Mutating a minibinder against an enamine/imine deaminase

The target is an enamine/imine deaminase from Bacteroidota.

Target sequence: MKRILFSLSALCLGCLIFSQNKNQNKIMDQTNKTSVTNKNPKTLFDPTPFAFSHATSAEGKGQYVFISGQSGGEDLKHSLSEDFRTQVKYSLKNLETVLAEYGAGVAEVLKITILIVDHDQEKLKIWTEEMHNTWKKNTFPASTLIPVPKLALDHMLIEVDAIAFIKK

Starting binder sequence: NQEAKDRLRRVLEEADKRGLLDPEKLEKLRGVGEFAVEQGISEDLFKLIMNRYAKIAGLDEDKQAEFKEVVEEAAAQ

Structure prediction before any mutation:
Amino acid sequence: MKRILFSLSALCLGCLIFSQNKNQNKIMDQTNKTSVTNKNPKTLFDPTPFAFSHATSAEGKGQYVFISGQSGGEDLKHSLSEDFRTQVKYSLKNLETVLAEYGAGVAEVLKITILIVDHDQEKLKIWTEEMHNTWKKNTFPASTLIPVPKLALDHMLIEVDAIAFIKK
Amino acid sequence: NQEAKDRLRRVLEEADKRGLLDPEKLEKLRGVGEFAVEQGISEDLFKLIMNRYAKIAGLDEDKQAEFKEVVEEAAAQ
């Protein structure tokens, strides 16, 4: 914008031009207010090798999606493998299937809750591997893993529920 | 336990000797490893955590493979 458009004081012209630019910057800033963040405070252990974040947050315009716990069901008959890793892979695939109905992927997941039947360190290792295979960008949801004696069906070994946020 | 501590020490020393990680990344690896030792995680889970750190730290595939050898050698001793 030219300050010399009028034979007026440069101070008056400068104030008007500055005000107009400020308004456009405010409009652009408003369109960028939606944010999603992951927080790992430096005073807590680093959770990223374990494929989770201490916290996630979302702010601004968007759609929250509350996703029922996904089992390792392989098909419309809910066939379940006896193998824990196979059920983990299918539970995450089923989560991705639900997310895809909203045009989303795992990057939009803010929080997961994982229920594992008779959890132990081998199952934690398997879960952690499959999380890293699925969240390839090393940005992970907040997570709570809960060992359980049984799930809704006797052959279910895992269930993964999730909350996602999709920016608009 | 002392075996877990010695394993971590061997990983850190060999990774440093090979120049796989800069000093800042080595210090972060130490922190992750000390957490794992303190929490009594299994040898198999320890190896996974160390190897995932290498990927998170930005090592390319060749260096990740070399780091995996370091972790396996440290566990075998």

Every structure and every change in binding described here comes from computation, not from measurement.

1. Introduced into the starting binder, Gly40→Gln leaves the predicted affinity about the same. The binder's Gly40 sits in a loop and hydrogen-bonds to the target's Gln121 through its backbone. Glutamine keeps that bond, which needs no particular side chain, and adds no contact. Elsewhere, binder Ile56 loses touch with target Pro49. The mutation is not kept.

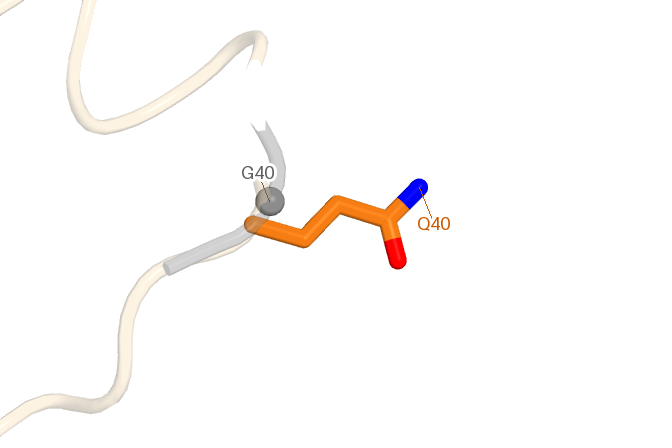
Gly40→Gln, with the old side chain gray and the new one orange; target residues, blue in the close-ups, are too distant to be drawn here. Dashes in these pictures mark polar contacts in a single prediction; the text follows the consensus of the predictions, so the two can differ.

2. The Tyr53→Phe variant is set against the starting design, and its predicted binding is superior. Tyr53, on the binder's third helix, has no steady target contact. Phenylalanine, the same ring without the hydroxyl, only grazes target Pro49, while binder Ile56 stops resting on that proline. These contacts do little to explain the gain. Phe53 is carried forward.

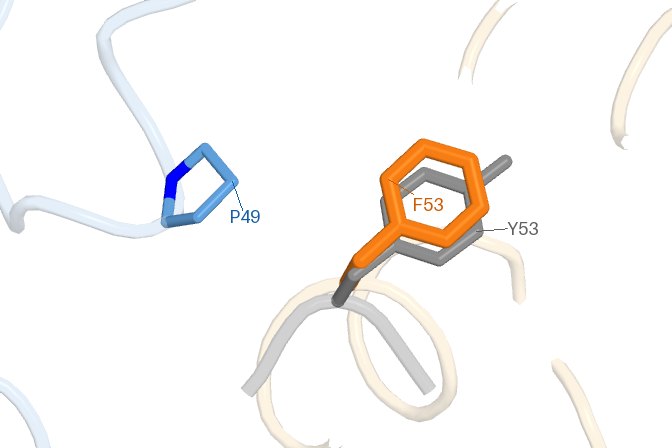
Tyr53→Phe with the target's Pro49.

3. For Ile49→Glu, the computed affinity is far lower than that of the best design so far. The binder's Ile49, on the third helix, lies against Pro49 and Phe50 in a target loop. The variant cannot be placed reliably on the target, so its contacts are unknown. Those rings probably suit a compact, nonpolar neighbor and offer a carboxylate nothing in return for shedding its water. Ile49 stays.

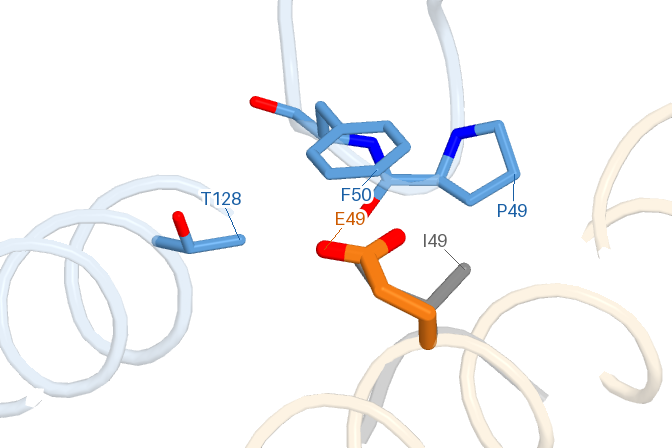
Ile49→Glu laid onto the earlier design's pose, with target Pro49, Phe50 and Thr128.

4. Arg52→Asn is predicted to make the binder bind the target better. In the best design so far, this third-helix arginine hydrogen-bonds to target His132 and Asn138 and leans on His132. Asparagine gives up the bond to Asn138, retains both interactions with His132, and now touches target Pro49 and hydrogen-bonds to its backbone. Binder Ile56 also settles against Pro49 and His132, suggesting that the shorter polar side chain lets the helix sit more snugly. Asn52 joins Phe53.

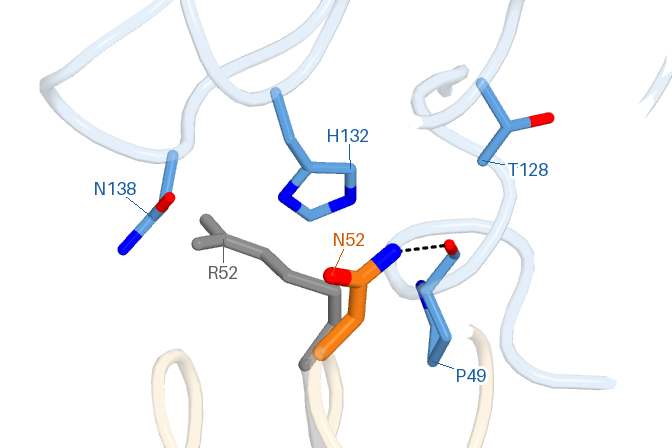
Arg52→Asn with target Pro49, Thr128, His132 and Asn138.

5. Introduced next, Lys55→Tyr severely compromises the predicted affinity. Lys55, on the binder's third helix, only brushes target His132 and Asn138, yet with tyrosine no dependable bound arrangement emerges. A rigid ring may fit poorly where a flexible chain can bend away, although such light contacts do not explain so large a loss. Lys55 is retained.

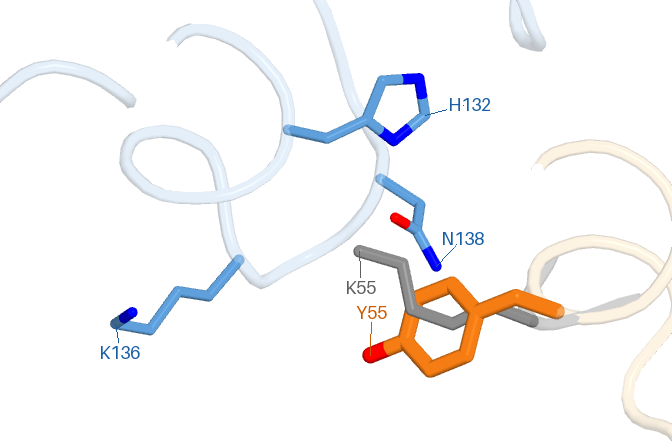
Lys55→Tyr with target His132, Lys136 and Asn138.

6. Set against the best design so far, the Ile56→Gln variant is far inferior in modelled binding. Ile56, on the third helix, nestles among the target's Thr48, Pro49, His132 and Asn138. Glutamine forms hydrogen bonds to Thr48 and Asn138 but loses Pro49, and binder Asn52 loses its bond to His132. New hydrogen bonds often merely replace bonds to water, and here they apparently cannot repay the lost interactions. Ile56 stays.

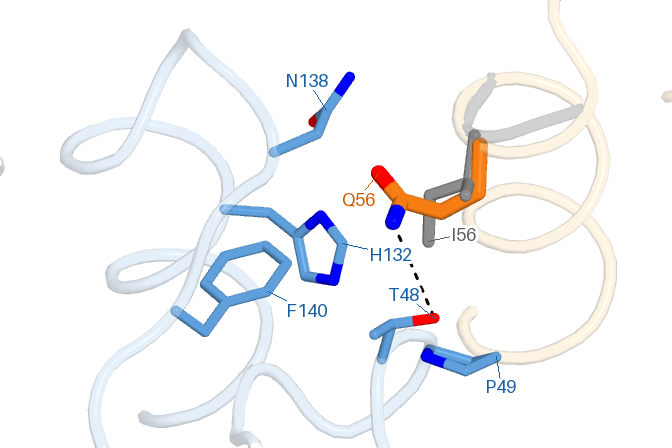
Ile56→Gln with target Thr48, Pro49, His132, Asn138 and Phe140.

7. With Phe35→Leu, the predicted affinity is lower than that of the best design so far. From the binder's second helix, Phe35 reaches both Phe45 and Phe50 of the target, whereas leucine reaches only Phe45. Being hydrophobic seems insufficient here: spanning the two target rings probably takes the breadth of an aromatic side chain. The mutation is dropped.

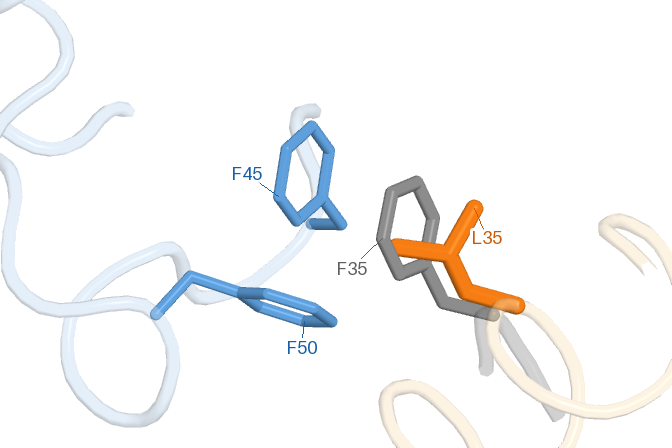
Phe35→Leu with target Phe45 and Phe50.

8. Ser42→Asn makes the binder bind better in the prediction. This loop residue hydrogen-bonds through its backbone to target Gln121 both before and after the mutation, but asparagine also rests against Gln121. The likely benefit is a little more contact from a larger side chain that is still polar enough to suit a glutamine neighbor. Asn42 is carried forward.

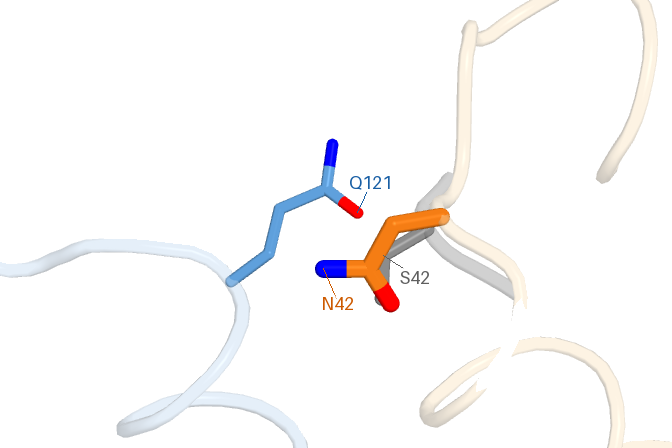
Ser42→Asn with target Gln121.

9. Placed in the updated binder, Ile49→Arg gives a computed affinity that is greatly compromised. Where isoleucine lies against target Pro49 and Phe50, the arginine variant has no trustworthy placement. Glutamate fares similarly in round 3, so the sign of the charge is unlikely to be the issue. Both mutations remove a compact hydrophobic group from a nonpolar patch. Ile49 is retained.

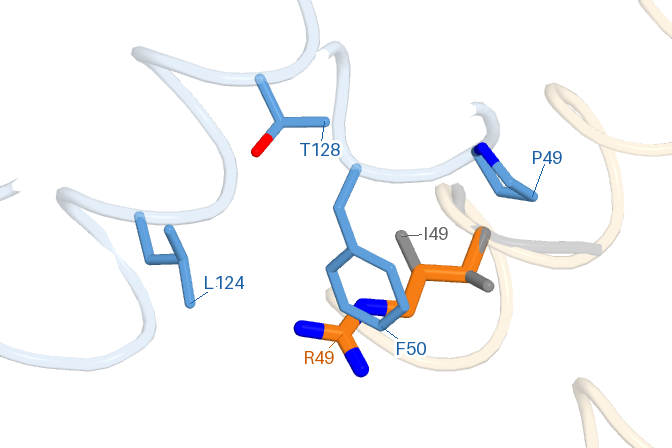
Ile49→Arg laid onto the earlier design's pose, with target Pro49, Phe50, Leu124 and Thr128.

10. The Glu43→Leu variant is compared with the best design so far, and its predicted binding is essentially indistinguishable. Position 43 lies at the start of the binder's third helix, and neither side chain makes a lasting contact with the target. That probably explains why trading a charge for a hydrocarbon matters so little. The mutation is not adopted in this round.

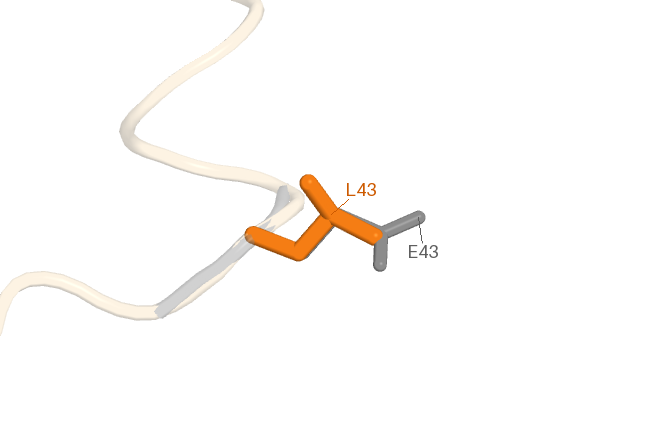
Glu43→Leu, with no target residue near enough to be drawn.

11. For Leu48→Glu, the expected affinity is far lower than that of the best design so far. The binder's Leu48, on the third helix, lies across Lys125, Thr128 and Glu129 of a target helix. Glutamate still touches Lys125 and Glu129, but loses Thr128 and brings its negative charge close to that of Glu129. Repulsion and poorer packing plausibly outweigh any attraction to the lysine. Even charged residues have carbon stretches against which a leucine can sit. Leu48 stays.

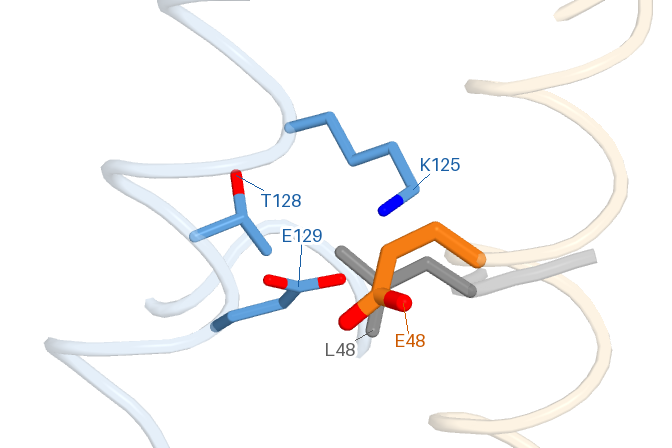
Leu48→Glu with target Lys125, Thr128 and Glu129.

12. Together, Val11→Ile, Gly31→Gln, Ile41→Leu and Glu43→Leu are predicted to make the binder bind better. Positions 11, 31 and 43, on the first, second and third helices respectively, have no steady target contact before or after. Loop residue 41 touches target Phe50 as either isoleucine or leucine. Elsewhere, binder Leu45 gains contact with target Gln121, and binder Ile56 loses target Asn138. A subtle adjustment of the binder's fold is possible, but no single mutation can be credited, and Glu43→Leu alone makes little difference in round 10. All four are carried forward.

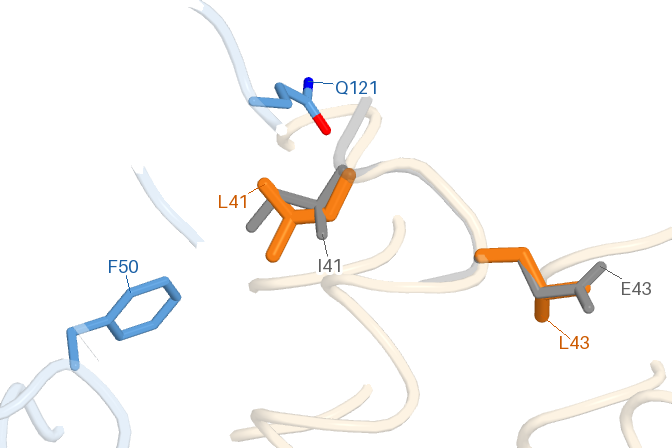
Ile41→Leu and Glu43→Leu with target Phe50 and Gln121.

13. Introduced together, Phe35→Ile, Asn42→Asp, Leu45→Arg and Lys55→Glu leave the predicted affinity severely compromised. Beforehand, the binder's Phe35 meets target Phe45 and Phe50, and its loop residue Asn42 engages target Gln121. On its third helix, Leu45 sits against target Gln121, Leu124 and Lys125, while Lys55 hydrogen-bonds to the backbone of target His132. The variant yields no reliable complex. Losing the Phe35 ring may contribute, as round 7 suggests, and so may placing arginine near Lys125, but the effects cannot be separated. None of the four is kept.

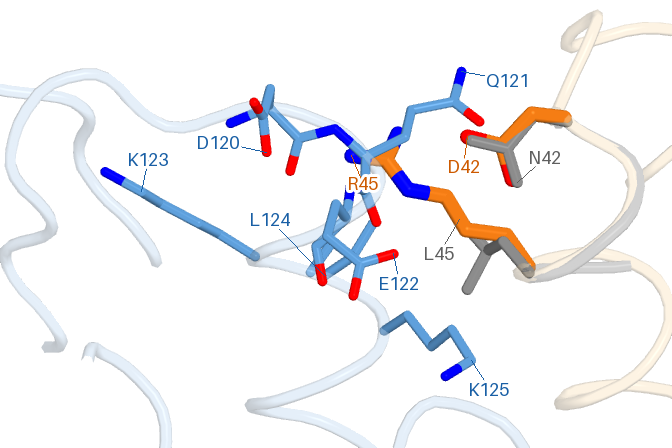
Leu45→Arg and Asn42→Asp laid onto the earlier design's pose, with target residues Asp120 through Lys125.

14. Set against the best design so far, the Leu45→Trp variant proves far inferior in computed binding. On the third helix, tryptophan keeps leucine's contacts with target Gln121, Leu124 and Lys125, adds Phe50 and Thr128, and hydrogen-bonds to the Gln121 backbone. Binder Lys55 also comes to rest on target His132, and binder Asp44 is no longer close to the like charge of target Glu122. However, the binder's loop loses both the Gly40 hydrogen bond and the Asn42 packing with Gln121. The bulky ring may wedge that loop away, so a residue with more contacts need not make a better interface. Leu45 stays.

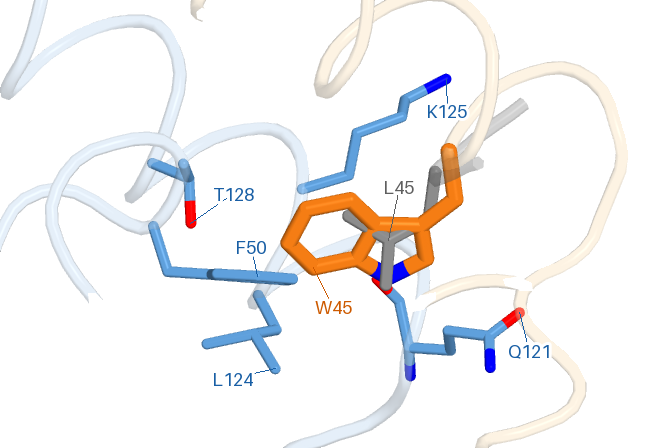
Leu45→Trp with target Phe50, Gln121, Leu124, Lys125 and Thr128.

15. With Ile49→Phe, the predicted affinity is far lower than that of the best design so far. Phenylalanine touches target Pro49 and Phe50 just as isoleucine does, so the contacts do not account for the loss. Taken with glutamate and arginine at this third-helix position, the result suggests that size and shape matter as well as hydrophobicity. Ile49 is retained.

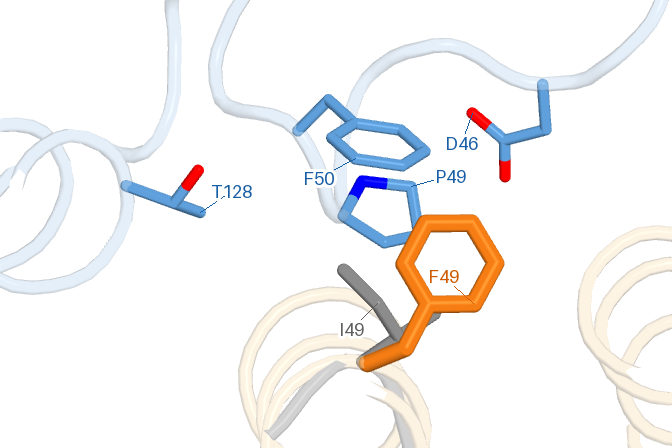
Ile49→Phe with target Asp46, Pro49, Phe50 and Thr128.

The best design overall comes from round 12 and carries Val11→Ile, Gly31→Gln, Ile41→Leu, Ser42→Asn, Glu43→Leu, Arg52→Asn and Tyr53→Phe. It is predicted to bind far better than the starting design, and its interface is modelled with confidence.

Final binder sequence: NQEAKDRLRRILEEADKRGLLDPEKLEKLRQVGEFAVEQGLNLDLFKLIMNNFAKIAGLDEDKQAEFKEVVEEAAAQ

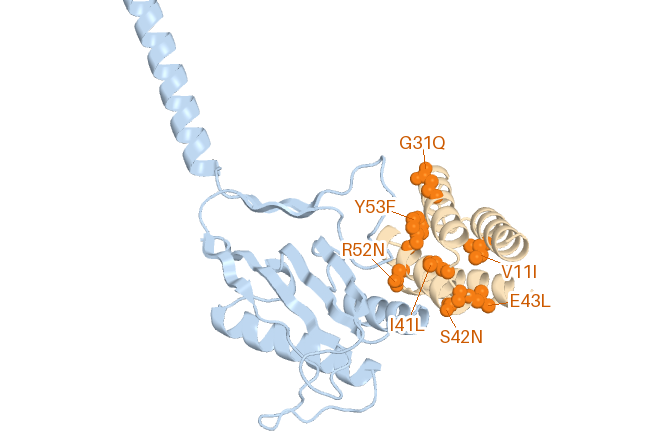
The whole final complex, with the target pale blue, the binder pale orange and the side chains that differ from the start as orange spheres.

Against this target, the predictions favor closely fitted nonpolar side chains over the loop bearing Phe45, Thr48, Pro49 and Phe50. On the binder, that means an aromatic ring at 35 and isoleucine at 49 and 56, with Val32 and Leu41 alongside. The target helix running from Gln121 to His132 is best met, among the residues tried, by leucines at binder positions 45 and 48.

Around these contacts, the predictions favor short polar side chains: binder Asn52 links target His132 to the Pro49 backbone, and binder Asn42 rests on target Gln121, which the backbone at 40 and 42 also holds. They prefer phenylalanine to tyrosine at binder position 53, and lysine to tyrosine at 55, for less clear reasons. The binder changes they advise against are a charge at 49, a negative charge at 48, a polar replacement at 56, loss of the ring at 35, and bulky aromatics at 45 or 49, even when the new side chain keeps the old contacts or adds hydrogen bonds.